Substitutions in an antibody Fv against a helix-hairpin-helix domain protein

The target was a helix-hairpin-helix domain-containing protein from Bacteria candidate phyla.

Target sequence: MAHPEPAEVPMAERVPVNTADFRKLLELPGVGLEQAERIVQFRRVHGPIVNDSELSRVLGWRALDESLWGRVDYRSV

Starting Fv, numbered sequentially along each chain: VH: EVQLVESGGGLVQPGGSLRLSCAASGFDIFWYDMHWVRQAPGQGLEWVAYINSFFDSTSYADSVKGRFTISADTSKNTAYLQMNSLRAEDTAVYYCARPRPPDPGQRHYGSLEYWGQGTLVTVSS VL: DIQMTQSPSSLSASVGDRVTITCRASQSIGNNLAWYQQKPGKAPKLLIYSASSLQSGVPSRFSGSRSGTDFTLTISSLQPEDFATYYCQQFNSATNRSTFGQGTKVEIK

Modelled complex:
Amino acid sequence: MAHPEPAEVPMAERVPVNTADFRKLLELPGVGLEQAERIVQFRRVHGPIVNDSELSRVLGWRALDESLWGRVDYRSV
Amino acid sequence: EVQLVESGGGLVQPGGSLRLSCAASGFDIFWYDMHWVRQAPGQGLEWVAYINSFFDSTSYADSVKGRFTISADTSKNTAYLQMNSLRAEDTAVYYCARPRPPDPGQRHYGSLEYWGQGTLVTVSS
Amino acid sequence: DIQMTQSPSSLSASVGDRVTITCRASQSIGNNLAWYQQKPGKAPKLLIYSASSLQSGVPSRFSGSRSGTDFTLTISSLQPEDFATYYCQQFNSATNRSTFGQGTKVEIK
């Protein structure tokens, strides 16, 4: 049983973690109130999150959970 | 209003210990990097230590590594510098400082926007 | 560590003079360079961040520039309140370590 590659999620459907509001961030799998606050505060204080590795650190995870693969992008305004 | 207030300085003998406090108000130290910077009498600025409570990361100048420990108690919104095995060359005014956030869309670190008034540590026999 | 070589160590100038202070980094630091002013008995004050960006509330006569690893602080027309000691500072995000230049004392001629 193969699952879709993360890159198959269209850009329009990915959540832009550096610009998405709090409610949009909460739509991500495994992202609750604490995780969304960590994202918002990190991008405010330290600037845009640059990749999956940094996002996992921001969330307090050892690695980015598979449920998020291809679900986010790091574009900034 | 952002404020940083250092305390805990004083006179101590060589080999002794002191703990400095940096009480922060107007922001949550959990989210910001915090720094200690010192200045010996009549001398320039010397960076001493860094803490990021968000990532639980610390770093130290070589001159103090192994003797000084930076920490934070986010419930008290206070950073600390534990200074052990003090030497005459540690005599200085000690400042705590907080960097500014980057401009939108930018990443830059360590530009120290807010400083406390300093606390004097004198190491003398 | 990245060394910051600041020059001159001191200078004498008159009100209205153009003043230039330089720092050289021992390796590439991009734009991760700040400038500070310090008056006796006071904490340092941030003037310039990111090599050339003016901190809020700092007069426009202060400016910063970079050419490779050489950084310059310029005061276009020195004012009486500008007599102070100036420091450059870098922060290395790869190591989370920082260094200051040795300082430049600007004195009244």
């Amino acid at each position: 049983m193969a699952h879709p590659e993360p890159a198959e999620v269209p850009m329009a459907e990915r959540v832009p973690v550096n610009t998405a509001d709090f409610r949009k961030l909460l739509e991500l799998p495994g992202v609750g109130l604490e995780q969304a606050e960590r994202i918002v505060q990190f991008r405010r204080v330290h600037g845009p999150i640059v990749n999956d590795s940094e996002l996992s650190r921001v969330l307090g995870w050892r690695a980015l959970d598979e449920s998020l693969w291809g679900r986010v992008d790091y574009r900034s305004v | 209003e952002v404020q940083l207030v250092e305390s805990g300085g004083g006179l101590v003998q060589p080999g002794g210990s002191l703990r400095l406090s940096c009480a922060a108000s107007g922001f949550d130290i959990f989210w910001y990097d915090m720094h200690w910077v010192r200045q010996a009498p009549g001398q320039g600025l010397e960076w001493v230590a860094y803490i990021n409570s968000f990532f639980d990361s610390t770093s130290y100048a070589d001159s103090v590594k192994g003797r000084f420990t930076i920490s934070a108690d986010t419930s008290k919104n206070t950073a600390y510098l534990q200074m052990n095995s003090l030497r005459a060359e540690d005599t200085a005014v000690y400042y705590c400082a907080r960097p500014r956030p980057p401009d939108p869309g930018q990443r830059h670190y360590g530009s120290l926007e807010y400083w406390g008034q300093g606390t004097l540590v004198t190491v003398s026999s | 560590d990245i060394q910051m070589t600041q020059s001159p160590s001191s200078l004498s100038a008159s009100v209205g003079d153009r003043v230039t202070i330089t720092c050289r980094a021992s390796q590439s630091i991009g734009n991760n360079l700040a400038w500070y002013q310090q008056k006796p008995g006071k904490a340092p004050k941030l003037l310039i961040y990111s090599a050339s960006s003016l901190q809020s509330g700092v007069p426009s006569r202060f400016s910063g520039s970079r050419s490779g690893t050489d950084f310059t602080l310029t005061i276009s027309s020195l004012q009486p309140e500008d007599f102070a000691t100036y420091y450059c500072q870098q922060f290395n995000s790869a190591t989370n370590r920082s260094t200051f230049g040795q300082g430049t004392k600007v004195e009244i001629k």

All structures and binding outcomes below were computational predictions, and none was measured.

The first mutant combined VH Tyr32 to Asp with VH Phe54 to Leu, and predicted binding worsened sharply. In CDR-H1, Tyr32 had hydrogen-bonded to target Arg44 and rested against Val45. In CDR-H2, Phe54 had lain against target Arg38, Phe42 and Val58. The mutant could not be placed reliably, and the loss could not be assigned to either substitution from this result alone.

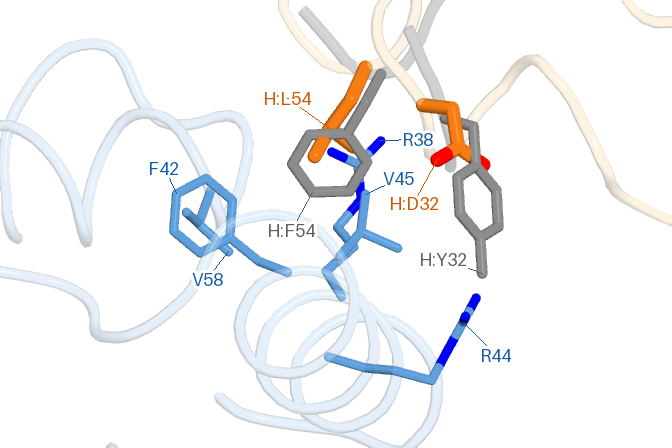
VH Tyr32 to Asp and Phe54 to Leu near target Arg38, Phe42, Arg44, Val45 and Val58, with old side chains gray, new ones orange and target residues blue. Here and below, any dashes link polar atoms that lie close in one sampled model; the text goes by what most predictions agree on, which may be fewer bonds.

When VH Phe54 to Leu was introduced with VH His108 to Ser, the prediction was an improvement. Leu54 kept target Arg38 and Phe42 but lost Val58. In CDR-H3, His108 had made no consistent contact, whereas Ser108 settled against target His46 with a hydrogen bond between their backbones. The pair became the running best, with the credit undivided. Since leucine was tolerated here, Asp32 was the likelier cause of the previous loss.

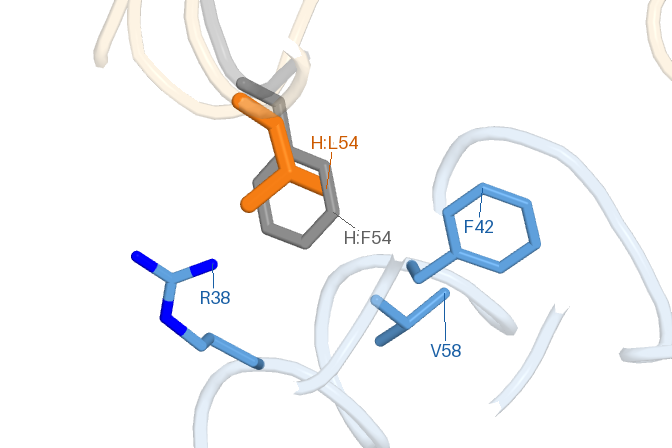
VH Phe54 to Leu with target Arg38, Phe42 and Val58.

With VH Leu54 to Ser, the modelled complex weakened greatly. Leucine had covered target Arg38 and Phe42, and the serine mutant found no dependable binding position. A small hydroxyl side chain probably left too much of this nonpolar surface uncovered.

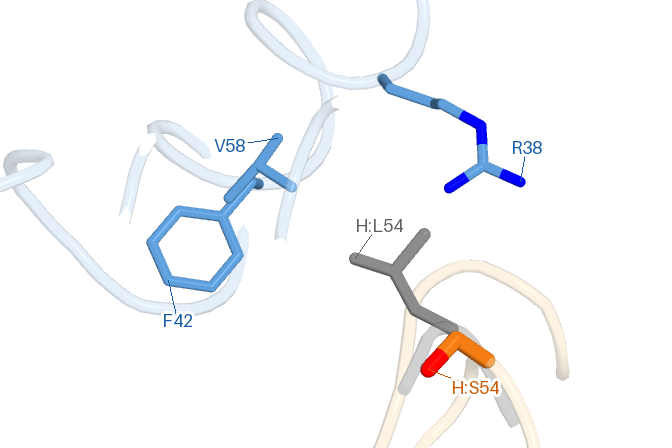
VH Leu54 to Ser with target Arg38, Phe42 and Val58.

The next substitution was VH Gln106 to Glu, and predicted binding fell steeply. Gln106 had only grazed the target loop around His46, Gly47 and Pro48, yet the mutant had no reliable placement. Such light contacts did not explain the loss, though the added negative charge may have been responsible.

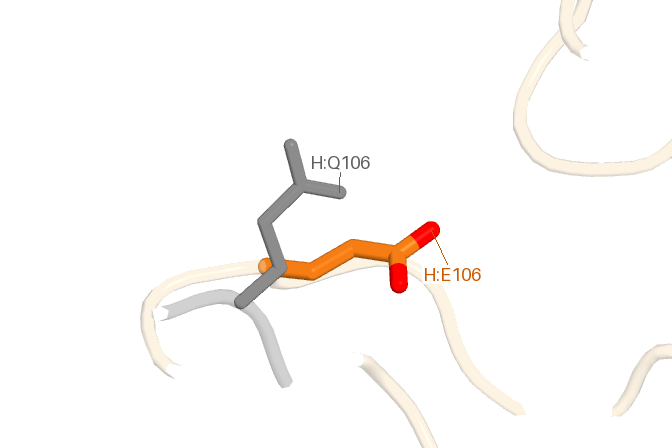
VH Gln106 to Glu, with no target residue close enough to be drawn.

When VH Leu54 to Glu and VH Gly105 to Trp were made together, the computed verdict was severe impairment. Leu54 had sat against target Arg38 and Phe42, Gly105 had just brushed Pro48, and no convincing complex emerged. A charge beside Phe42 could have been costly, as could a large ring in place of a flexible loop glycine.

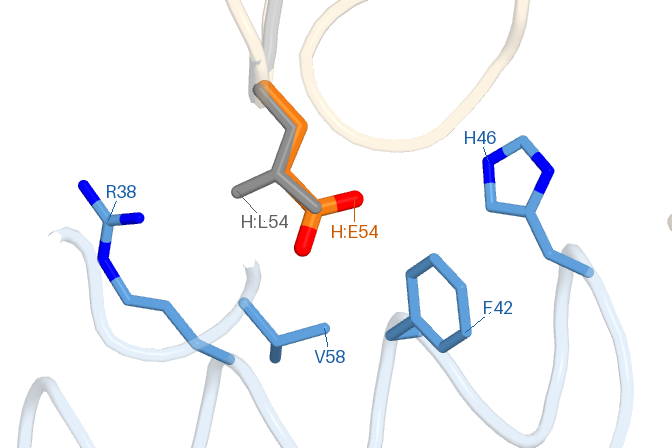
VH Leu54 to Glu with target Arg38, Phe42, His46 and Val58.

Owing to VH Leu54 to Met, the predicted complex strengthened, and this mutant became the running best. Met54 stayed against target Phe42 but gave up Arg38, so added contact did not account for the gain. Its unbranched, flexible, nonpolar side chain may simply have fitted the aromatic ring better.

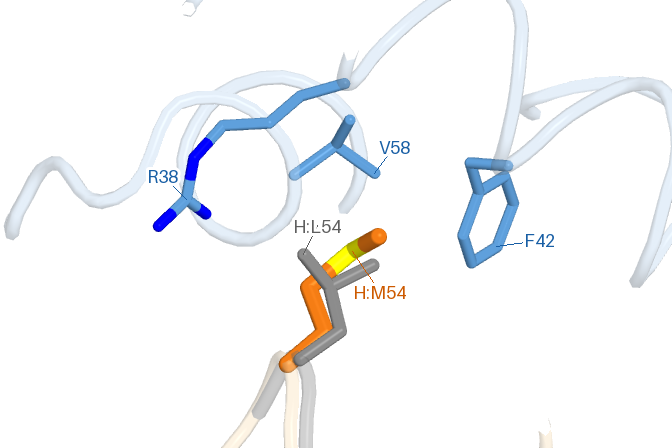
VH Leu54 to Met with target Arg38, Phe42 and Val58.

The following mutant paired VH Asp33 to Gly with VH Phe55 to Thr, and predicted binding was far worse. Position 33 barely reached target His46 either way. Thr55 kept the neighbors of Phe55, target Phe42, Arg57 and Val58, but offered them less surface. Elsewhere, VH Met54 gained target Val58, VH Arg107 gained Val50 and VH Tyr109 gained His46, while VH Arg107 and Ser108 lost their hydrogen bonds to the His46 backbone and Ser108 left that residue altogether. Either substitution could have caused this rearrangement.

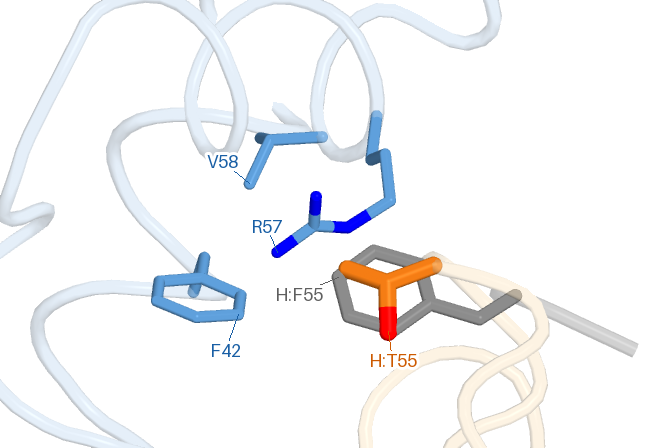
VH Phe55 to Thr with target Phe42, Arg57 and Val58.

When VH Phe55 to Glu was introduced alone, the prediction was again heavy impairment, with no trustworthy binding position. The ring had lain among target Phe42, Arg57 and Val58. Although glutamate can pair with arginine, this site appeared to need nonpolar cover more than a complementary charge.

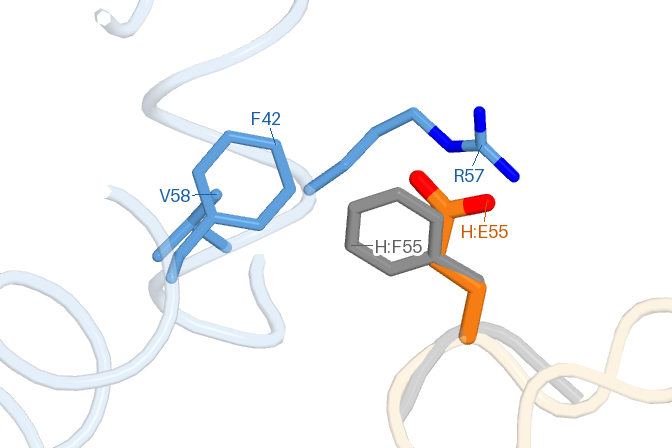
VH Phe55 to Glu with target Phe42, Arg57 and Val58.

With VH Asn52 to Phe and VH Gly105 to Tyr, the modelled complex weakened drastically and could not be positioned with confidence. Asn52 had only skimmed target His46, and Gly105 had skimmed Pro48. This was another large loss involving an aromatic residue at VH 105, which cast suspicion on that position, although it was never changed alone.

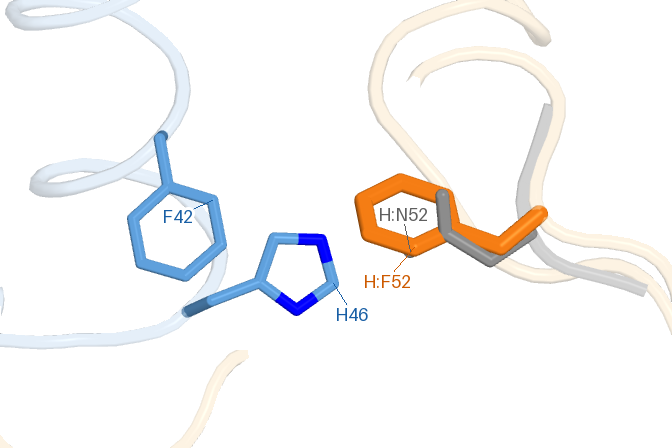
VH Asn52 to Phe with target Phe42 and His46.

Next came VH Tyr32 to Thr with VH Ser57 to Asn, and predicted binding dropped a long way. Thr32 still met target Val45 but lost the hydrogen bond to Arg44, presumably because its hydroxyl could not reach as far. Ser57 had been in marginal contact with target Arg57, and Asn57 made no lasting contact. The missing tyrosine seemed the likelier cause, but it was not isolated.

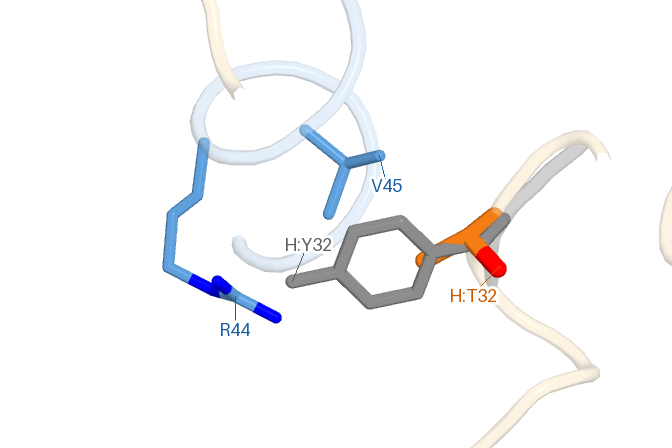
VH Tyr32 to Thr with target Arg44 and Val45.

When VH Ser108 to Lys was introduced, the computed verdict was essentially no change. Lys108 kept both the contact with target His46 and the backbone hydrogen bond, consistent with an interaction that relied mainly on the main chain. Neighboring VH Arg107 lost its hydrogen bond to the His46 backbone and its packing against Pro48 at no evident net cost. The running best kept serine.

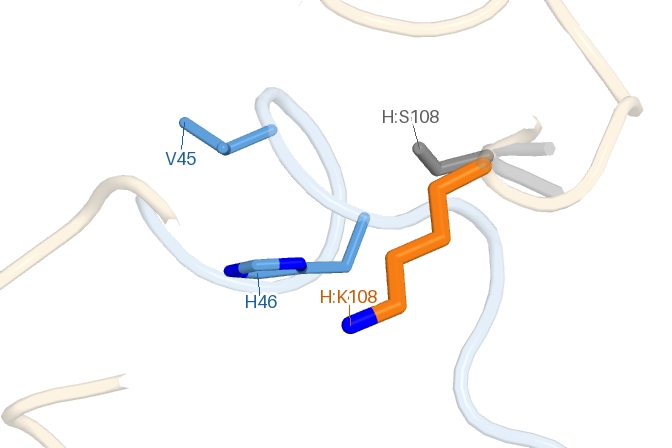
VH Ser108 to Lys with target Val45 and His46.

Owing to VH Pro102 to Leu, the predicted complex became much weaker. Proline had nestled against target Val45 and His46. The mutant bound in a different orientation, with Leu102 making backbone hydrogen bonds to target Gly60 and Arg62. The proline ring probably both fitted the original site and held CDR-H3 in shape.

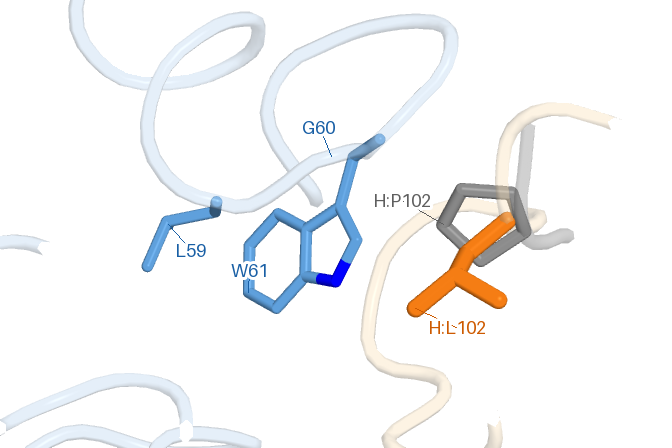
VH Pro102 to Leu with target Leu59, Gly60 and Trp61.

The next mutant carried VH Arg107 to Tyr, and predicted binding deteriorated badly, leaving no credible placement. Arg107 had run along target Gly47 and Pro48, hydrogen-bonded to the backbones of His46 and Pro48, and formed a salt bridge with Glu54. Tyrosine could supply bulk, but neither the positive charge nor the guanidinium group's spread of hydrogen-bond donors.

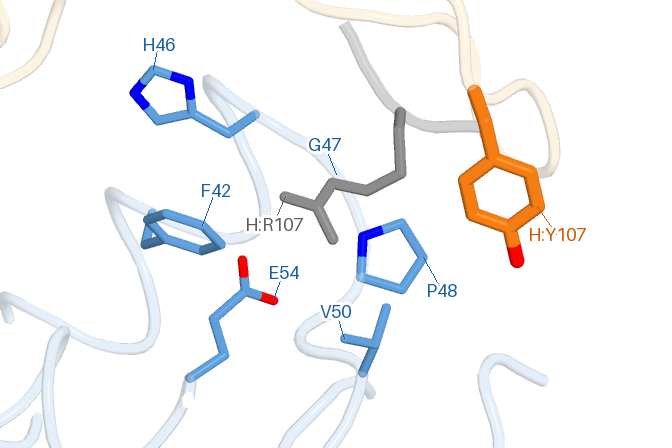
VH Arg107 to Tyr with target Phe42, His46, Gly47, Pro48, Val50 and Glu54.

When VH Ser57 to Asp was introduced, the prediction was an improvement, and the mutant became the running best. Serine had hardly reached target Arg57, whereas aspartate formed a salt bridge with it, and VH Phe55 gained a backbone hydrogen bond to the same arginine. Unlike glutamate at VH 55, this acid was added without giving up the ring, which probably explained the contrast.

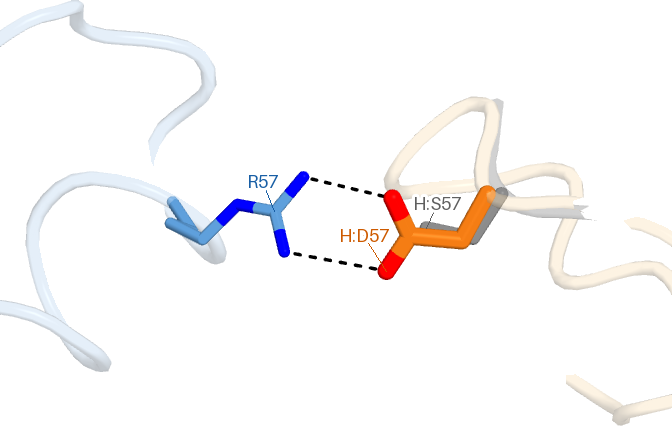
VH Ser57 to Asp with target Arg57.

With VH Phe30 to Trp, the modelled complex weakened. Phe30 had lain against target Arg38, and tryptophan only brushed it. The larger ring apparently could not settle as closely along the arginine side chain.

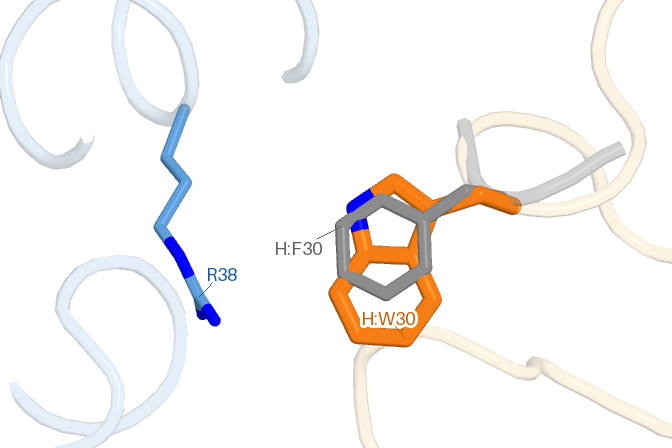
VH Phe30 to Trp with target Arg38.

The substitution that followed was VH Phe55 to Trp, and predicted binding worsened. Trp55 kept target Phe42, Arg57 and Val58, and now hydrogen-bonded to the Arg57 backbone, where Phe55 had bonded to that residue through its own backbone. VH Met54 gained target Arg38 while VH Phe30 lost it, suggesting that the extra bulk shifted the neighboring side chains.

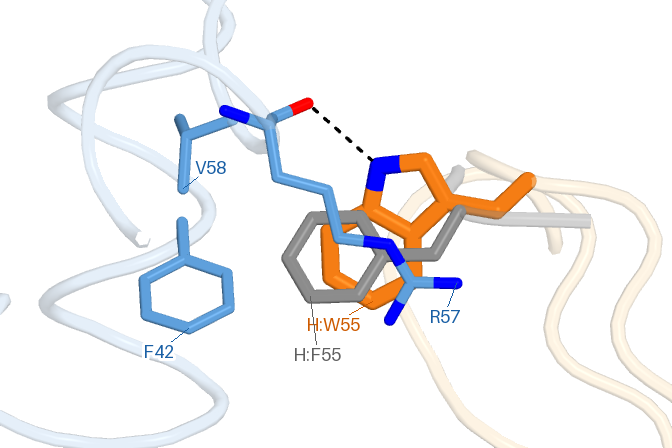
VH Phe55 to Trp with target Phe42, Arg57 and Val58.

When VH Asn52 to Tyr and VH Tyr109 to Gln were introduced together, the computed verdict was improvement, and the pair became the running best. Asn52 had only grazed target His46, but Tyr52 reached Phe42, while VH Arg107 lost its contact with Phe42 and its hydrogen bond to the His46 backbone. Position 109 made no consistent contact before or after. The added aromatic contact was a plausible source of the gain, though it was not isolated. It also suggested that the earlier Phe52 mutant had suffered from its Tyr105.

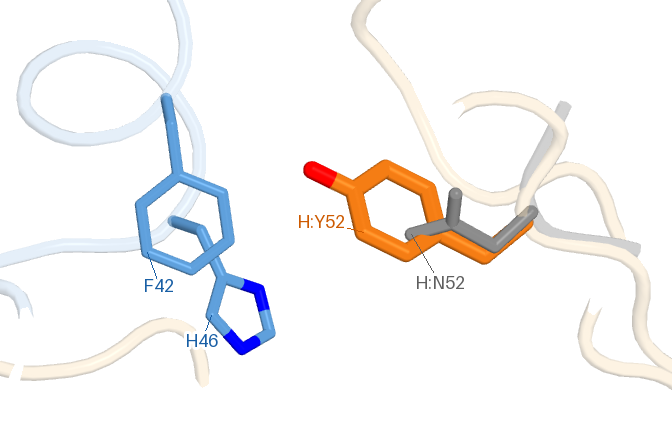
VH Asn52 to Tyr with target Phe42 and His46.

That mutant was the best overall and was predicted to bind far better than the starting Fv, with a confidently modelled interface. It carried VH Asn52 to Tyr, Phe54 to Met, Ser57 to Asp, His108 to Ser and Tyr109 to Gln, with VL unchanged.

Final sequence: VH: EVQLVESGGGLVQPGGSLRLSCAASGFDIFWYDMHWVRQAPGQGLEWVAYIYSMFDDTSYADSVKGRFTISADTSKNTAYLQMNSLRAEDTAVYYCARPRPPDPGQRSQGSLEYWGQGTLVTVSS VL: DIQMTQSPSSLSASVGDRVTITCRASQSIGNNLAWYQQKPGKAPKLLIYSASSLQSGVPSRFSGSRSGTDFTLTISSLQPEDFATYYCQQFNSATNRSTFGQGTKVEIK

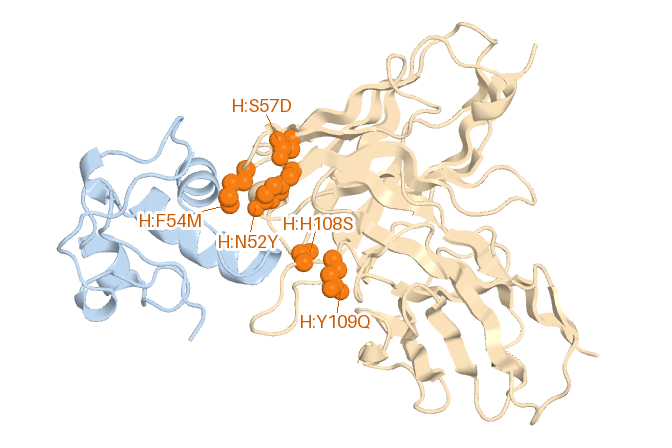
The whole final complex, with the target pale blue, the Fv pale orange and side chains that differ from the start as orange spheres.

The predictions favored nonpolar cover over target Phe42 and Val58, from methionine at VH 54 and phenylalanine at VH 55, with Tyr52 joining them at Phe42. They favored opposite charges nearby, VH Asp57 for target Arg57 and VH Arg107 for target Glu54. Along the target helix, the best design kept VH Phe30 against Arg38, VH Tyr32 at Arg44 and Val45, and the untested VH Trp31 against Glu37, Arg38 and Gln41. Target Val45 and His46 suited proline at VH 102, and the His46 backbone paired with that of VH 108, where serine and lysine served about equally.

The predictions disfavored serine at VH 54, glutamate at VH 55 or 106, tryptophan at VH 30 or 55, leucine at VH 102 and tyrosine at VH 107. On evidence from paired substitutions only, they also argued against short side chains at VH 32, threonine at VH 55, glutamate at VH 54 and large rings in place of VH Gly105.